# Point mutations in a minibinder against a bacterial type-4 uracil-DNA glycosylase

Target glycosylase sequence: MPDAAAFVPSDANLDELHDAARRCHGCELYRPATQTVFGEGPEDAEIVLVGEQPGDQEDRQGHPFVGPAGRLLDRALDEAGIDRERVYVTNAVKHFKFTERGKRRIHQQPGRTEIVACAPWFEAELAAVRPRLVVCLGSIAAKALLGQSFRVTVDRGRFLSVREFQVLATVHPSAVLRAPDRDAAYAGFLADLKTARSMFPSPTTG

Starting binder sequence: SKKTLKQLVDIVFDNDYGDGEEKFVKAIKSQAKKYGVDTSKVDFDDDDEHADFMDKHKDVFNKVDF

A model of the two together, with the target as the first chain:
């Protein structure tokens, strides 16, 4: 079974990882995608935000969380007192998975095979950044880090001691955008980010 | 009913729309139909169109009889 491990350079910093990831063939998603969308942010970030995968806009632009979900995330981070430029933002899967309908590319959730195959990149990002807190944005990211039985609706918004860092799971921002009661969904998302912020009692944290 | 709305939100949040997306979109369309809101021109697979629709019609989806 191919996976990303063969493509991840040893003892690499984030810039070296980013460059190497452009050529990853660790799963089949690279074939239809426009490009690899790697994580972004400072190597000394104390917080890592991890989502599911790039969407259509992220795939076109080459940056994580730049579409509608990204704009909602930016608003919520700002309101929570978290500077996005001081956090490392990434996804569990680095290539956009989609089907085509006419001219549109319709997001498809990554399967377990693609998530597992891409995981060596996320592990390398964690090794390079060495965060104090990882915030899982949505169930795909949360299950990848916390186990397949993890339920966001049950344990969201709580600090969990899983590894050498704390983990806090919340909903994916795209789920907030599409929720029937969006105001309530946003308030819950913001509350979770404020809880994340509370780990760092300083005026601005990244 | 309240359980229907909460159950759909829980499905979406626990699955990031995955296997529950089709059921969720059907429920959105059903609620919209009850209040005379046309969904035939909305591409619910497009995140922007979906989000814009929900925002424009939040009075339909914030009602307790959803």

The target site was rich in basic residues, including Arg101, Arg104, Arg151, Arg178 and Arg182, and offered nonpolar surface at Val171, Ala175, Leu177 and Pro180. The 66-residue binder met it with three helices and their adjoining loops.

All structures were generated by modelling, and the effects on binding were predicted from them, not measured. Each mutant was made from and compared with the baseline, the best design up to that point.

## His50Phe

His50, in the binder's third helix, packed against target Arg178. The phenylalanine mutant was predicted to associate with the target about as readily as the baseline. Phe50 kept this contact, suggesting that either ring could serve, although binder Phe66 lost touch with target Pro180. The mutation was not carried forward.

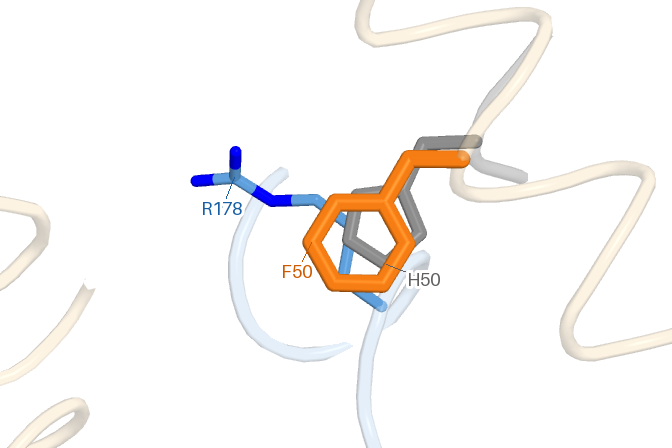
His50Phe beside target Arg178, with the old side chain in gray, the new one in orange and the target in blue. The close-ups each come from a single predicted structure, whose polar contacts are dashed; the discussion ignores those that don't recur across predictions.

## Leu5Tyr

Leu5, in the binder's first helix, rested against target Pro180. The model estimated that tyrosine diminished binding, and Leu5 was retained. The mutant could not be placed reliably on the target, perhaps because the larger ring fitted poorly beside the proline.

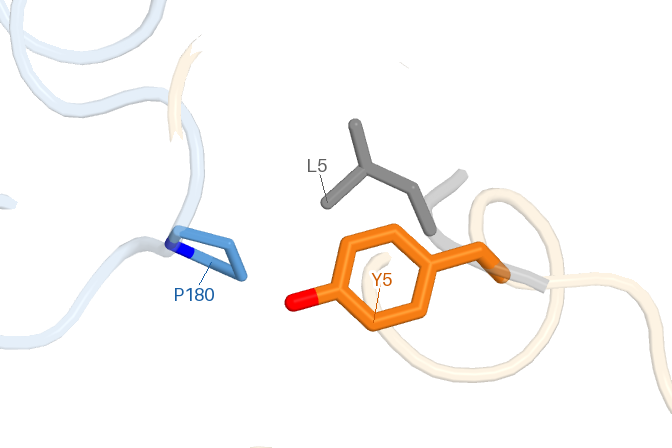
Leu5Tyr with target Pro180.

## Asp14Tyr

Asp14, also in the first helix, formed a salt bridge with target Arg151 and hydrogen bonds to the Val152 and Thr153 backbones and the Thr153 side chain. Its own backbone bonded to target Ser139 and Lys143. With tyrosine here, predicted engagement faded sharply, so Asp14 stayed. No dependable complex emerged. A bulky, neutral ring probably could not replace a carboxylate that both paired with arginine and accepted backbone hydrogen bonds.

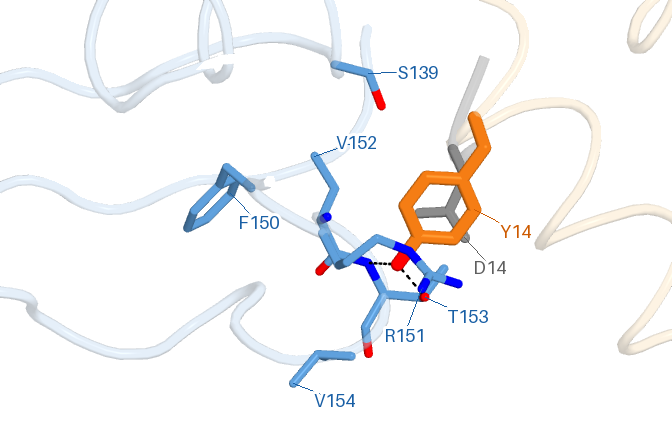
Asp14Tyr with target Ser139, Arg151, Val152 and Thr153.

## Glu21Asp

Glu21, in the binder's second helix, formed a salt bridge with target Arg178. Computed binding was essentially preserved with aspartate, and the baseline was unchanged. The shorter acid still reached Arg178, suggesting some tolerance of length. Binder Ala51 and Asp55 lost contacts with target Arg182 at no evident cost.

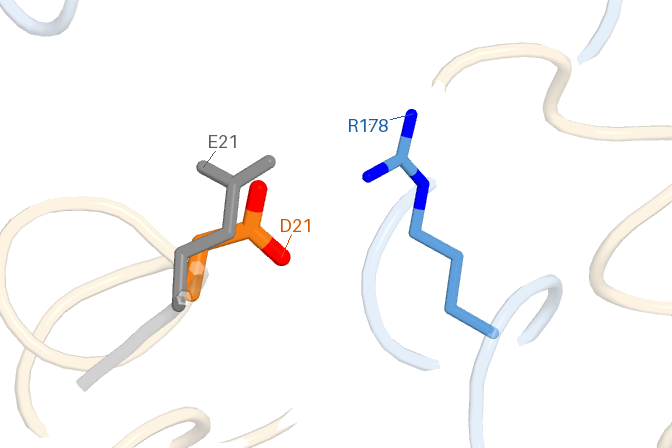
Glu21Asp with target Arg178.

## Tyr17Glu

Tyr17, in the loop after the binder's first helix, lay against target Ala175 and Arg178 and hydrogen-bonded to their backbones. Given glutamate, predicted binding dropped steeply, and the mutant was set aside. Its position on the target was uncertain. Even near an arginine, added negative charge apparently could not replace the ring's packing and reach.

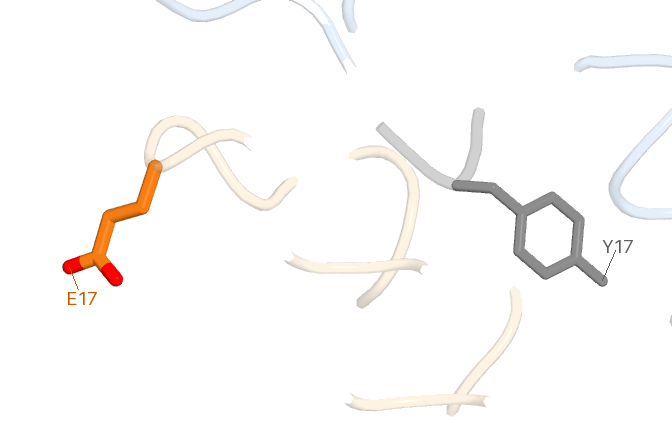
Tyr17Glu, with the old binder superimposed on the new pose and no target residue near enough to draw.

## Ala51Leu

Ala51, in the binder's third helix, touched target Leu177, and its backbone hydrogen-bonded to target Arg182. The leucine mutant was expected to associate less readily than the baseline and was not kept. Modelling gave no trustworthy arrangement, so crowding by the larger side chain was only a possible explanation.

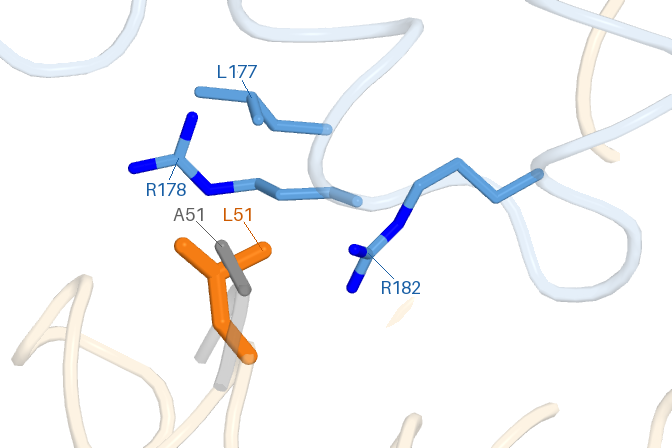
Ala51Leu with target Leu177, Arg178 and Arg182.

## Glu49Ser

Glu49, in the same helix, formed a salt bridge with target Arg104. The model estimated that serine left binding about the same, and the baseline stood. Ser49 had no consistent partner. Binder Asp47 gained a hydrogen bond to target Ser174, while binder Ala51 lost its bond to target Arg182. The bridge may have been dispensable because binder Asp43 and Asp46 also paired with Arg104.

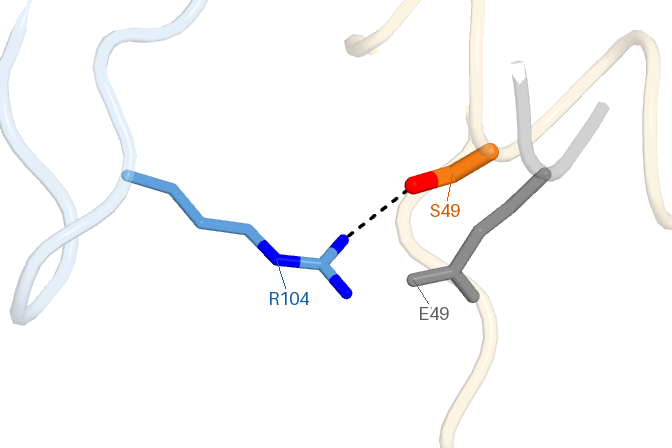
Glu49Ser with target Arg104.

## Phe61Met

Phe61, late in the binder's third helix, packed against target Pro180. Predicted engagement weakened with methionine, so Phe61 was retained. Met61 made no lasting contact, and binder Asp16, Tyr17 and Asp55 lost interactions with target Ser139, Ala175 and Arg182, respectively. A rigid aromatic face probably suited the proline better than a flexible chain.

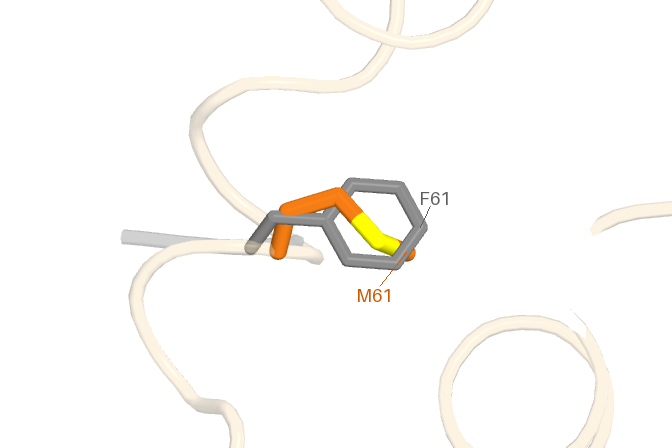
Phe61Met, with the old binder overlaid on the new pose and no target residue within drawing distance.

## Asp45Tyr

Asp45, in the loop before the binder's third helix, formed a salt bridge with target Arg101 and touched target Ile106. Modelled binding was impaired by tyrosine, and the mutation was discarded. The bound structure was poorly defined, but losing an acid beside this basic patch was a plausible cause.

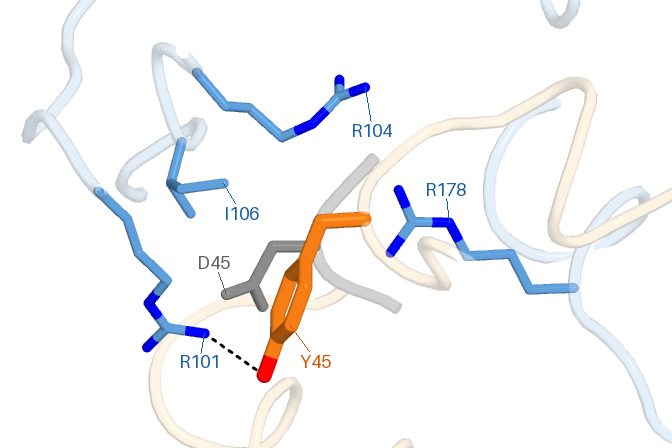
Asp45Tyr with target Arg101, Arg104, Ile106 and Arg178.

## Phe13Leu

Phe13, in the binder's first helix, sat against target Thr153, Val171 and Ala175. Given leucine, predicted binding rose markedly, and this mutant became the baseline. Leu13 touched Thr153 and Val171 but no longer Ala175. Binder Asp45 gained packing against target Arg101, whereas binder Asp16 lost some hydrogen bonding to target Ser139 and binder Phe66 left target Pro180. The smaller hydrophobic side chain may have let the helix seat more comfortably, though the contacts alone did not explain so large a gain.

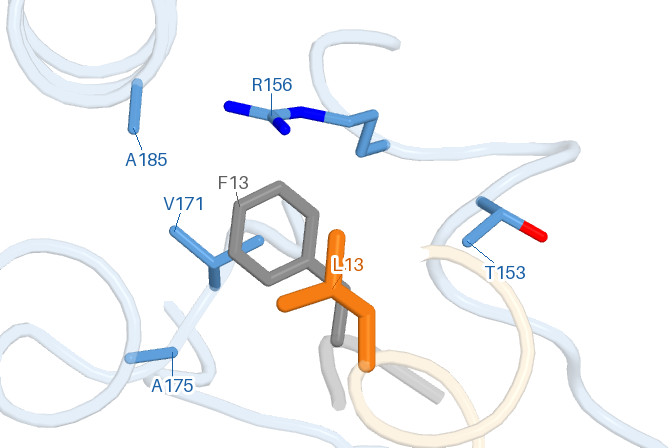
Phe13Leu with target Thr153, Arg156, Val171, Ala175 and Ala185.

## Ala51Leu

In the Leu13 baseline, binder Ala51 still contacted target Leu177 and Arg182. Replacing it with leucine gave a mutant predicted to associate far less readily, so alanine stayed. Leu51 packed against both residues, but the backbone hydrogen bond to Arg182 disappeared. Binder Asp46 and Asp47 lost packing with target Ile106 and Arg178, and binder Glu49 lost its bridge to target Arg104. The extra bulk plausibly pushed this acidic stretch out of position.

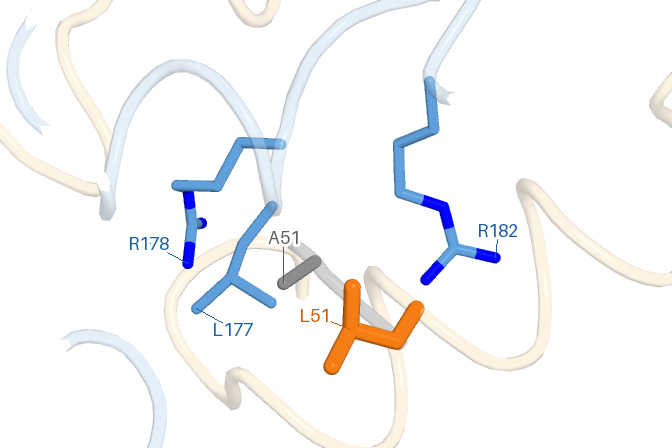
Ala51Leu beside target Leu177, Arg178 and Arg182.

## Asp55Glu

Asp55, in the binder's third helix, now both packed against target Arg182 and formed a salt bridge with it. The model estimated little change in binding with glutamate, which was not adopted. Glu55 kept both interactions, suggesting that either acid could reach the flexible arginine. Binder Asp16 regained its bonds to target Ser139, and binder Phe66 returned to target Pro180.

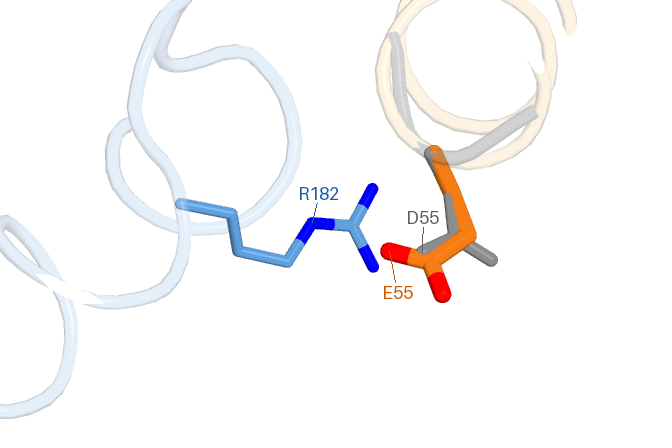
Asp55Glu with target Arg182.

## Ala51Trp

Binder Ala51, beside target Leu177 and Arg182, was changed to tryptophan. Computed engagement fell greatly, and the baseline was kept. No reliable binding mode was found. Together with both leucine mutants, this pointed to a space too tight for large side chains.

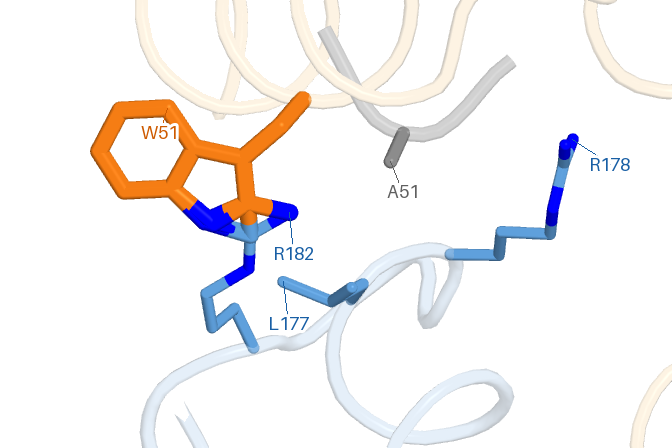
Ala51Trp with target Leu177, Arg178 and Arg182.

## Asn62Lys

Asn62, in the binder's third helix, only grazed target Pro180 and Asp181. Predicted binding was improved by lysine, which joined Leu13 in the baseline. Lys62 had no persistent target partner. Binder Phe66 regained contact with Pro180, but that had also happened without benefit in Asp55Glu, so the contacts did not explain the gain. Longer-range attraction to Asp181 was one possibility.

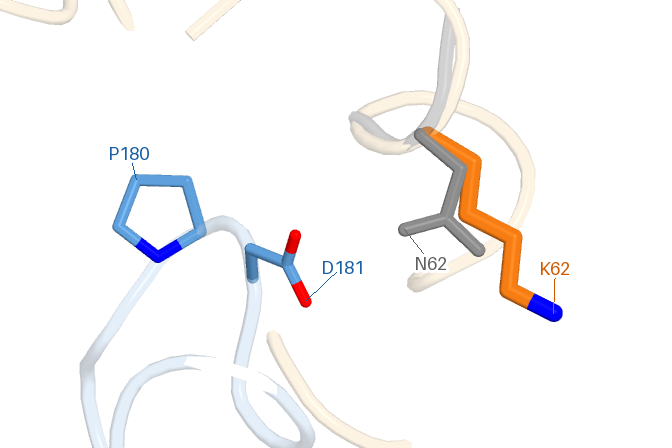
Asn62Lys with target Pro180 and Asp181.

## Asp55Asn

Binder Asp55, still paired with target Arg182, was changed to its neutral amide. Expected binding dropped, and aspartate was retained. Asn55 lost Arg182 and merely brushed target Pro180. Because glutamate had been tolerated, charge seemed to matter more here than length.

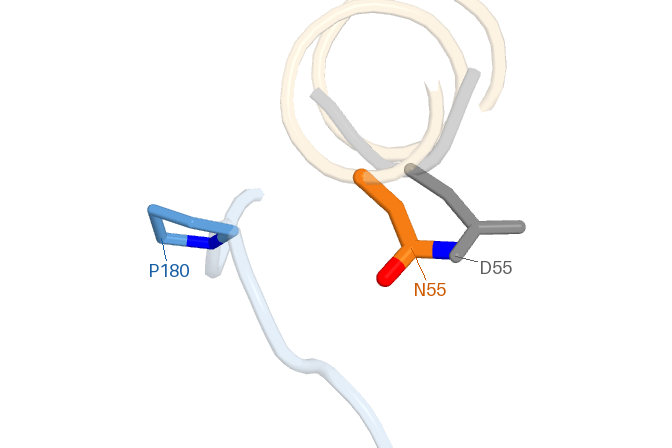
Asp55Asn with target Pro180, the old binder superimposed on the new pose.

## Resulting design and preferences of the site

The best design carried Phe13Leu and Asn62Lys. It was predicted to bind far better than the starting binder, with a confidently modelled interface.

Final binder sequence: SKKTLKQLVDIVLDNDYGDGEEKFVKAIKSQAKKYGVDTSKVDFDDDDEHADFMDKHKDVFKKVDF

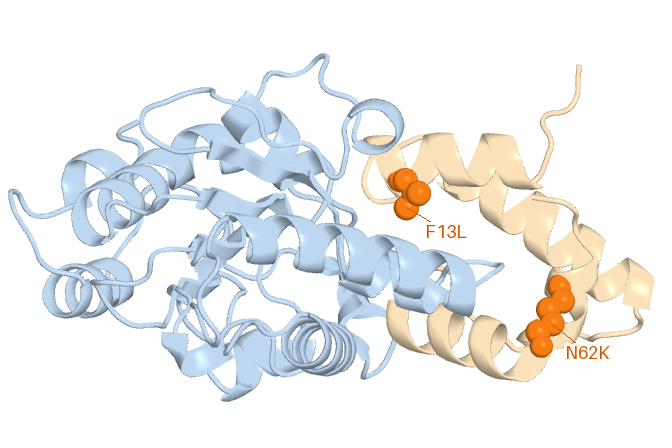
The final complex, with the target in pale blue, the binder in pale orange and the Phe13Leu and Asn62Lys side chains as orange spheres.

The predictions favored a binder that met this basic site with well-placed acids: Asp14 at target Arg151 and the adjacent backbone, Asp45 at target Arg101, and either aspartate or glutamate at position 55 for target Arg182. For packing, they favored binder Tyr17 against target Ala175 and Arg178, binder Leu5 and Phe61 around target Pro180, and leucine over phenylalanine at position 13. A small alanine suited binder position 51, and lysine was preferred to asparagine at 62 for uncertain reasons. Binder positions 21, 49 and 50 each tolerated the one substitution tried.

The predictions disfavored added bulk at binder positions 5 and 51, neutral replacements for the acids at 14, 45 and 55, and loss of the aromatic rings at 17 and 61.